# Tuning an antibody Fv against an XRE family regulator

The target is an XRE family transcriptional regulator from Actinomycetes, possibly a single domain of it: MPENPSPVKAARSRAGLRQADLAAAVGVSRQTVVSLERGDYAPSVYLAIRIARALSSSVEELFPLPEEH

The starting antibody Fv has these chains: VH: QVQLQESGPGLVKPSETLSLTCTVSGYSIANVNNWNWIRQPFGKGLEWMGYILSSEFPLFNPSLKNRVTISRDTSKNQFSLKLSSVTAADTAVYYCARLMADDQPGYWGQGTTVTVSS VL: DIQMTQSPSSLSASVGDRVTITCRASQDIDKQLNWYQQKPGKAPKLLIYYASNLESGVPSRFSGSGSGTDYTFTISSLQPEDIATYFCQQDYDASVTFGGGTKLEIK

The two are predicted to dock like this:
Amino acid sequence: MPENPSPVKAARSRAGLRQADLAAAVGVSRQTVVSLERGDYAPSVYLAIRIARALSSSVEELFPLPEEH
Amino acid sequence: QVQLQESGPGLVKPSETLSLTCTVSGYSIANVNNWNWIRQPFGKGLEWMGYILSSEFPLFNPSLKNRVTISRDTSKNQFSLKLSSVTAADTAVYYCARLMADDQPGYWGQGTTVTVSS
Amino acid sequence: DIQMTQSPSSLSASVGDRVTITCRASQDIDKQLNWYQQKPGKAPKLLIYYASNLESGVPSRFSGSGSGTDYTFTISSLQPEDIATYFCQQDYDASVTFGGGTKLEIK
Repeated sequence: MPENPSPVKAARSRAGLRQADLAAAVGVSRQTVVSLERGDYAPSVYLAIRIARALSSSVEELFPLPEEH
Repeated sequence: QVQLQESGPGLVKPSETLSLTCTVSGYSIANVNNWNWIRQPFGKGLEWMGYILSSEFPLFNPSLKNRVTISRDTSKNQFSLKLSSVTAADTAVYYCARLMADDQPGYWGQGTTVTVSS
Repeated sequence: DIQMTQSPSSLSASVGDRVTITCRASQDIDKQLNWYQQKPGKAPKLLIYYASNLESGVPSRFSGSGSGTDYTFTISSLQPEDIATYFCQQDYDASVTFGGGTKLEIK
């Protein structure tokens, strides 16, 4: 893995999920997960909650405000 | 060391339900998702039947969708397959598996033969 | 579903030969392709992941390449213990699919 992966990517990888698995679990395309992990867009609040539940994490851990990491 | 072991009846009558259990040792299934059932008719290729990520998110092969149920029991560290209305075409070796994801290693059971016969 | 077309379905070669097996996906799978070896009576064993990465403990005579829809698996110098059936498998989609397999025999 990259030395400093996005919080979503790190949590997904620890959970043993492929990008396609997370996508299926939260009802989005695989490309949406790729874009989320690159930081190309912020998800809606409801999508962020679904991702957090799928990864047994919190929205704050997965989508921190800038400069908190 | 992570190990997966299939168990269940080796003979099932036509029209009945095939039921198999995979017991996982050396790793808690509650912490990792991607628990699959894959089958292989003798002398033929592999067919993914479905997986379960958590009790809320099963996914099944569309060609088997109406007949397949996959569930897990985290207290027993097991996940299970039920295939309803079996025919001779369902005779195969059945594997449970965790498939590789990113750097997370995959594991396969040894397989169990299920024969559908009168 | 993403269809995986694997060829050849069977292949006979001599010890020391270079062996090549191909898989074509019905859509771009972005190198999300694995190669497995299966010996009679055994579960499949992962050899190569992400199209070209060698799994730990796998001999270097095994290799993979490709991108997009076209992928190739190669044994540089066939050994007697390489008699097996080989499968490609895509994991681009959550619903994984396997190629039909290539049964490899020694002449």

The site centers on the target's Gly16–Leu17–Arg18 loop and the helices flanking it, with Arg30, Gln31 and Arg53 to Ser56 nearby. Each chain is numbered sequentially. Antibody residues are marked VH or VL, and unmarked residues are the target's.

All structures and binding effects here are computed, and none is measured. Each design is compared with the parent sequence, meaning the best one so far.

## The central loop and its flanking helices

VH Leu53 rests against Leu17 and Asp21. What does VH L53I do?

Prediction: The substitution is expected to enhance affinity, and this design becomes the parent sequence. VH Ile53 keeps Leu17 but leaves Asp21. VH Phe57 gains contact with Ala54, while VH Gln104 loses a hydrogen bond to the Ser13 backbone. Earlier branching may help the side chain fit the hydrophobic patch.

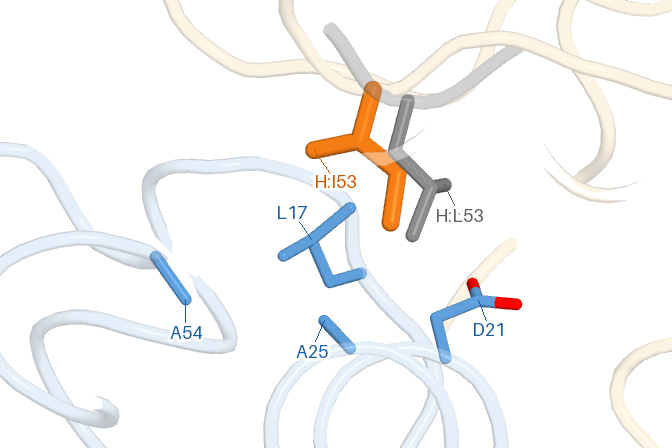
VH L53I near Leu17, Asp21, Ala25 and Ala54, with the old side chain gray, the new one orange and target residues blue. Each close-up shows one of several predicted models, with close polar atoms joined by dashes; a bond that most other predictions lack is treated as absent in the text.

VH Asn33 hydrogen-bonds to the Ala15 backbone, VH Phe57 contacts Ala25, Arg53 and Ala54, and VH Ala101 lies against the central loop. How do VH N33M, F57I and A101Q fare together?

Prediction: They are strongly disfavored by the calculation, which finds no reliable binding arrangement. Methionine lacks asparagine's polar group and glutamine may crowd the loop, but the blame cannot be apportioned.

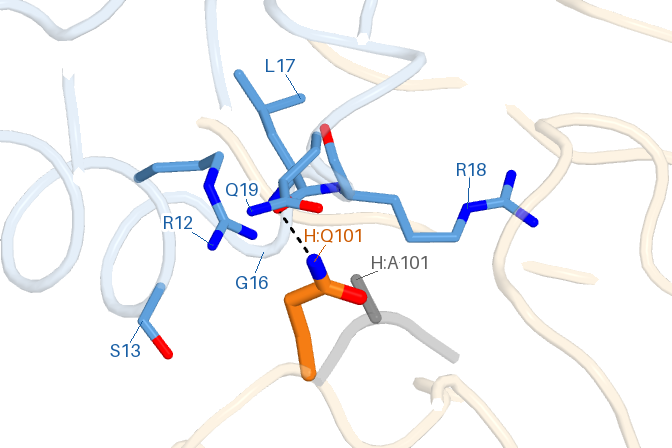
VH A101Q beside Gly16, Leu17 and Arg18.

VH Val32 touches Ala15 and Leu17, VH Asp102 touches Ser13 and forms a salt bridge with Arg12, and VL Tyr92 leans on Arg30. What follows from VH V32I, VH D102S and VL Y92S?

Prediction: This design is expected to be a much weaker binder, and its placement is uncertain. Removing the charge opposite Arg12 is one plausible cause among three.

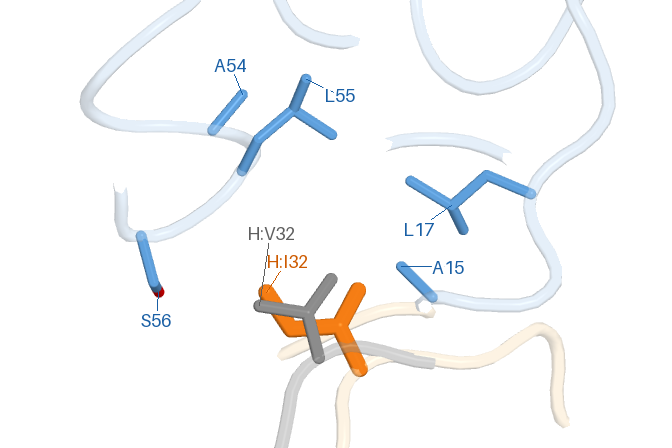
VH V32I near Ala15, Leu17 and Ala54.

VH Asp102 pairs with Arg12, and VL Asp91 lies against Arg18. What about VH D102H with VL D91W?

Prediction: The pair is predicted to be severely damaging, leaving no trustworthy model of the complex. Rings replace two acids that face arginines, so lost charge or added bulk could be responsible.

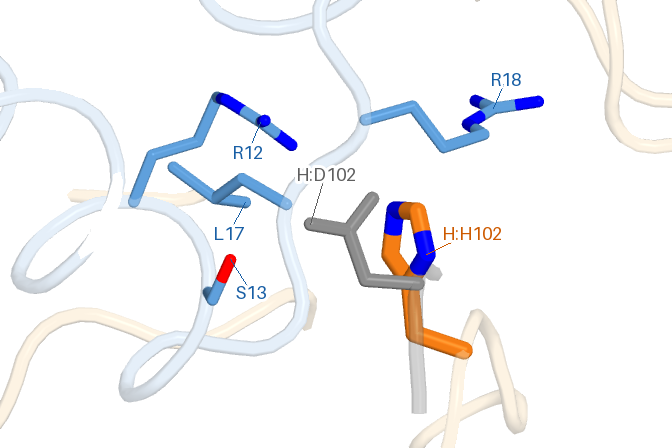
VH D102H near Arg12, Ser13 and Arg18.

VH Phe57 covers Ala25, Arg53 and Ala54. What is the effect of VH F57E alone?

Prediction: It is expected to reduce affinity. VH Glu57 makes no lasting contact, even with Arg53 nearby. This largely nonpolar surface probably suits a ring better than a carboxylate.

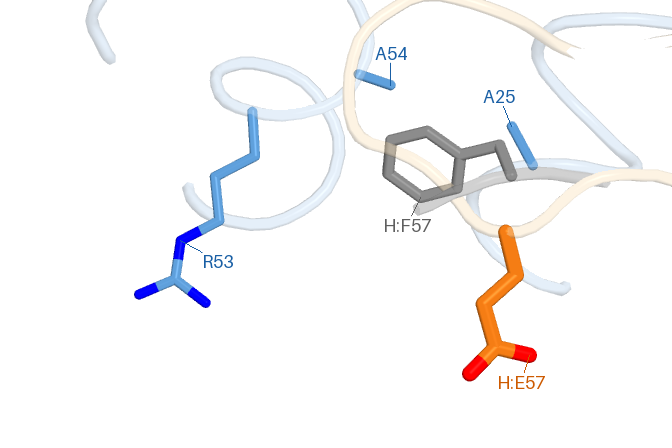
VH F57E opposite Ala25, Arg53 and Ala54.

VH Gln104 touches Gly16, while VL Ala94 sits against Ala20 and hydrogen-bonds to Arg18 through its own backbone. How does VH Q104N with VL A94K compare?

Prediction: The calculation strongly disfavors this design and cannot place it with confidence. A long, positive lysine beside Arg18 may be unwelcome, though the shorter VH Asn104 could also contribute.

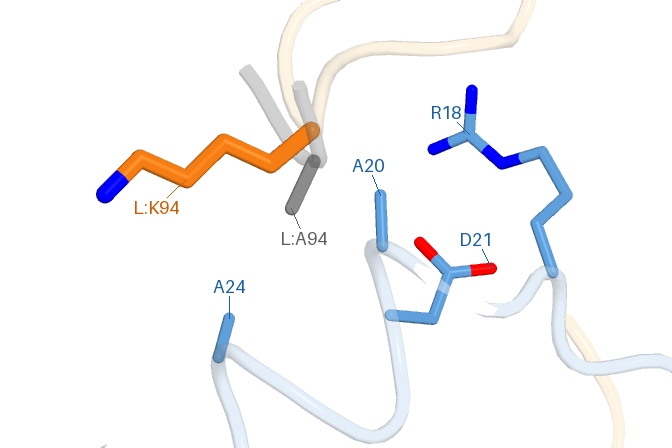
VL A94K near Arg18, Ala20 and Asp21.

VH Val32 meets Ala15 and Leu17, and VH Phe57 spans Ala25, Arg53 and Ala54. What happens with VH V32S and F57L?

Prediction: A weaker binder is expected. VH Ser32 only grazes Ala15 and Gly16, VH Leu57 retains just Ala25, and both VH Ala101 and VH Gln104 lose contact with Gly16. Shrinking two hydrophobic side chains at once seems to loosen the fit.

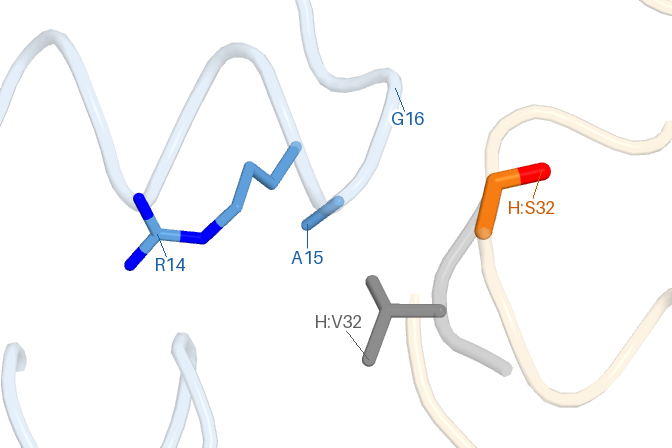
VH V32S near Arg14, Ala15 and Gly16, with the old binder laid onto the new pose.

VH Ala101 nestles against Gly16, Leu17 and Arg18. What does VH A101S change?

Prediction: It is predicted to be tolerated without gain, so the parent sequence stays. VH Ser101 still touches Gly16 and Leu17 and hydrogen-bonds to the Gly16 backbone, while VH Gln104 bonds to the Arg14 backbone. Losing the Arg18 contact may offset these additions.

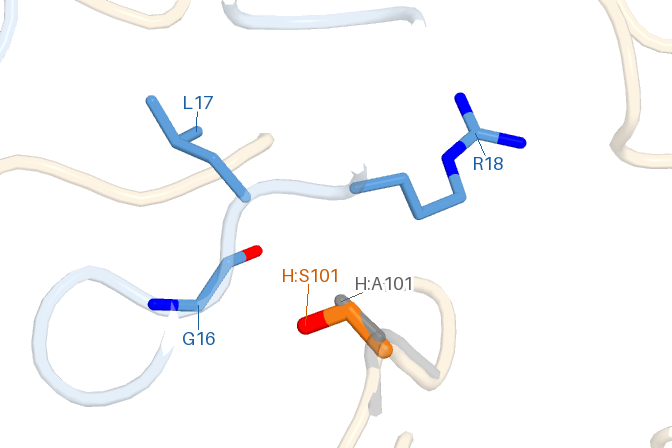
VH A101S beside Gly16, Leu17 and Arg18.

## Around the target's Asp21 and Arg30

VH Phe57 contacts Ala25, Arg53 and Ala54, VH Gln104 touches Gly16, and VL Tyr92 rests on Arg30. Where do VH F57I, VH Q104F and VL Y92E lead?

Prediction: Affinity is expected to stay about level, and none is kept. VH Ile57 merely brushes Ala25, VH Phe104 touches Ser13, and VH Val32 loses Leu17. Salt bridges form from VL Glu92 to Arg30 and from VL Asp91 to Arg18, and VL Asp30 hydrogen-bonds to Gln31. These gains may compensate for the lost packing.

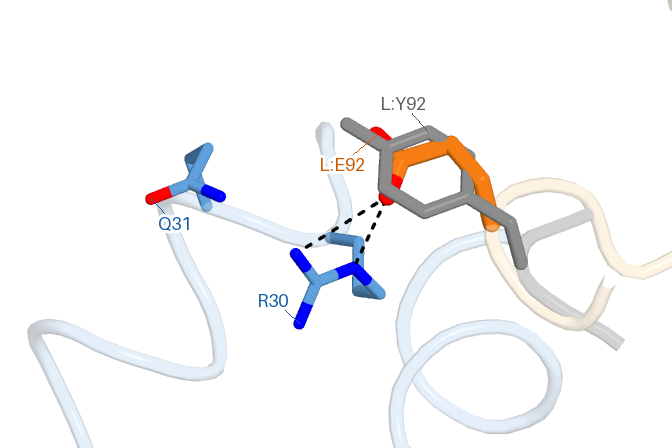
VL Y92E near Arg30 and Gln31.

VH Tyr51 presses against Asp21 and hydrogen-bonds to it, VL Tyr92 contacts Arg30, and VL Asp93 skims Arg18 and Ala20. What comes of VH Y51N, VL Y92N and VL D93E?

Prediction: The combination is favored by the calculation and becomes the parent sequence. VH Asn51 keeps the Asp21 hydrogen bond with less bulk, VL Asn92 hydrogen-bonds to Arg30, and VL Asp30 now touches Arg30 too. VL Glu93 remains peripheral. Compact polar groups may suit these charged partners, though this design alone cannot show which matters.

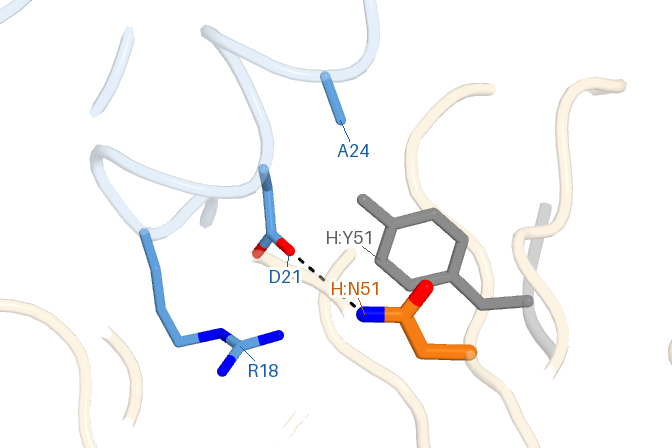
VH Y51N near Arg18, Asp21 and Ala24.

VH Asn51 hydrogen-bonds to Asp21. What if VH N51Y restores the tyrosine?

Prediction: The reversal is expected to reduce affinity, so asparagine stays. VH Tyr51 makes the same bond and adds packing against Asp21, but VL Ala94 loses Ala20. This isolates a benefit of VH Asn51, perhaps because its smaller size lets the neighboring VL loop settle.

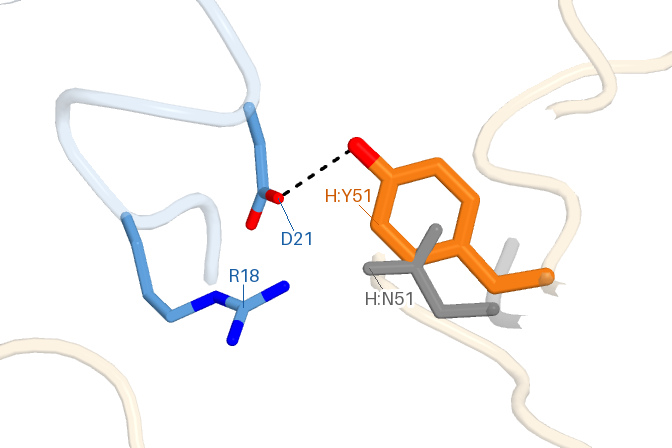
VH N51Y beside Arg18 and Asp21.

VL Asn92 hydrogen-bonds to Arg30. How does VL N92E fare alone?

Prediction: The calculation shows no clear preference, and the parent sequence is retained. VL Glu92 lies along Arg30 and forms a salt bridge, but VL Asp30 loses its contact there. One interaction may simply replace another.

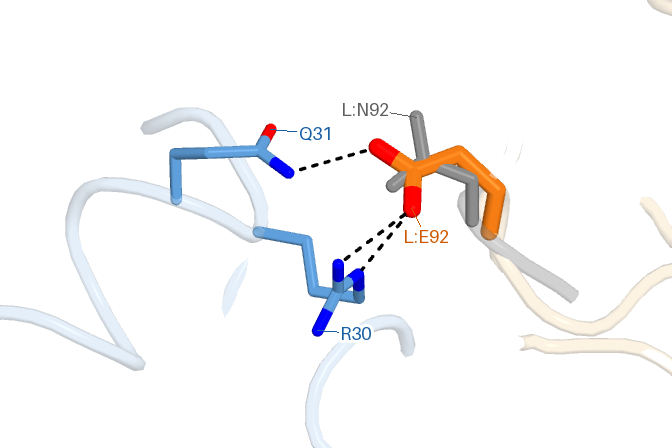
VL N92E near Arg30 and Gln31.

## CDR-H3 and the surrounding loops

VH Val32 touches Ala15, VH Asp102 pairs with Arg12, and VL Glu93 grazes Arg18 and Ala20. What results from VH V32Q, VH D102E and VL E93N?

Prediction: The set is predicted to be tolerated with no advantage, and it is not carried forward. VH Gln32 keeps Ala15 and hydrogen-bonds to the Ala54 backbone, VH Glu102 forms salt bridges with Lys9 and Arg12, and VH Gln104 bonds to the Arg14 backbone. VL Asn93 stays marginal. VL Ala94 loses its hydrogen bond to Arg18, which may cancel the gains.

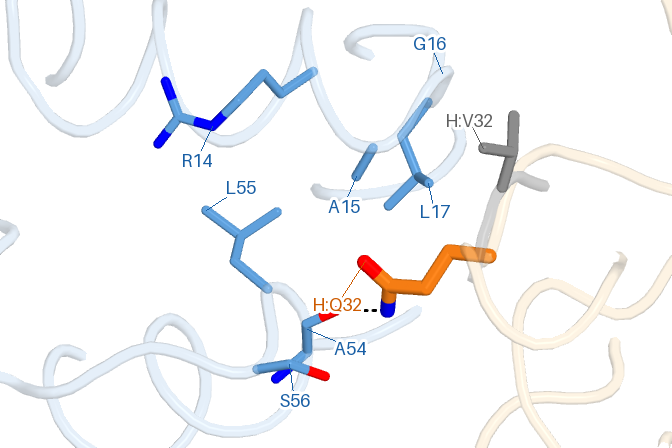
VH V32Q near Ala15, Leu17 and Ala54.

VH Met100 has only a glancing contact with Arg18, and VL Asn92 hydrogen-bonds to Arg30. What does VH M100R with VL N92E do?

Prediction: This design is expected to be a stronger binder and becomes the parent sequence. VL Glu92 again forms a salt bridge with Arg30. Since that substitution is neutral alone, the gain appears to need VH Arg100, by itself or in combination. The contacts do not explain why, as the arginine hardly reaches Arg18.

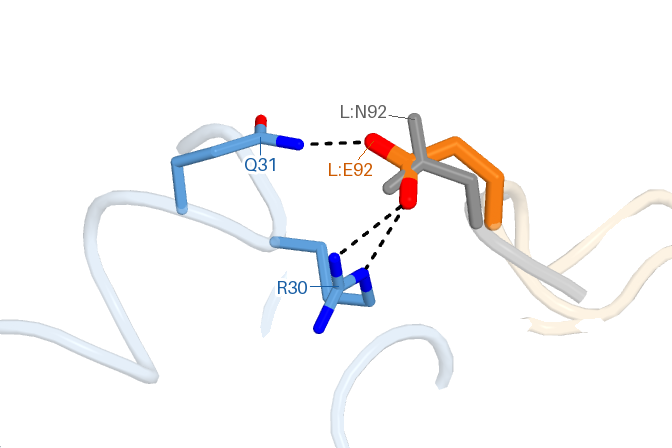
VL N92E with Arg30 and Gln31.

VL Asp30 now lies against Arg30 and forms a salt bridge with it. What is the effect of VL D30Q?

Prediction: Little change in affinity is expected, and aspartate is kept. VL Gln30 hydrogen-bonds to Arg30 and Gln31, which plausibly makes up for the lost charge pairing.

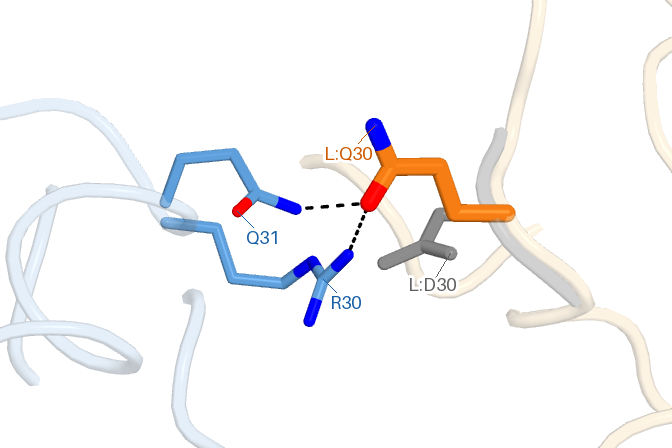
VL D30Q beside Arg30 and Gln31.

## The whole interface

The best design overall carries VH Y51N, L53I and M100R with VL Y92E and D93E. The calculation favors it strongly over the start, although its modelled interface is only moderately certain.

Its sequence is: VH: QVQLQESGPGLVKPSETLSLTCTVSGYSIANVNNWNWIRQPFGKGLEWMGNIISSEFPLFNPSLKNRVTISRDTSKNQFSLKLSSVTAADTAVYYCARLRADDQPGYWGQGTTVTVSS VL: DIQMTQSPSSLSASVGDRVTITCRASQDIDKQLNWYQQKPGKAPKLLIYYASNLESGVPSRFSGSGSGTDYTFTISSLQPEDIATYFCQQDEEASVTFGGGTKLEIK

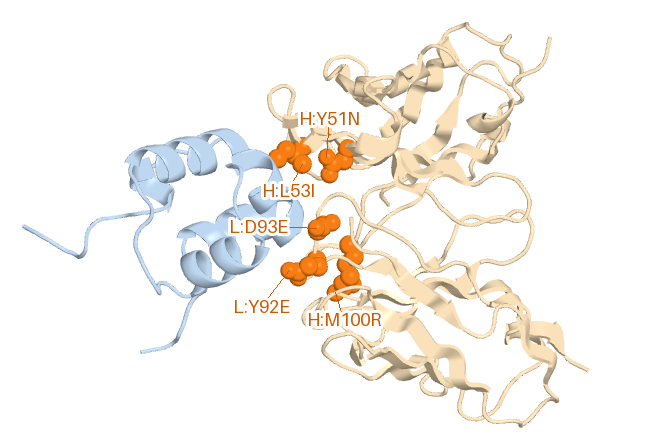
The final complex, with the target pale blue, the binder pale orange and side chains that differ from the start as orange spheres.

What does this target want from a binder?

At the central loop, the predictions favor close packing and backbone hydrogen bonds. VH Asn33 and VH Asn34 bond to the Ala15 and Gly16 backbones, and a small alanine or serine fits at VH 101. Hydrophobic cover comes from VH Val32 and VH Ile53 on Leu17, and from VH Phe57 on Ala25, Arg53 and Ala54. Opposite Asp21, asparagine is preferred to tyrosine at VH 51.

The target's arginines are met by acids: VH Asp102 at Arg12, VL Asp91 at Arg18, and VL Asp30 and VL Glu92 at Arg30. Neutral amides also serve at Arg30, so an extra salt bridge need not improve predicted affinity. Arginine is favored at VH 100 alongside VL Glu92, for reasons that remain unclear.

The predictions argue against glutamate at VH 57. They also suggest avoiding removal of the acids at VH 102 and VL 91, or long side chains at VH 101 and VL 94, although those warnings rest on designs with several substitutions.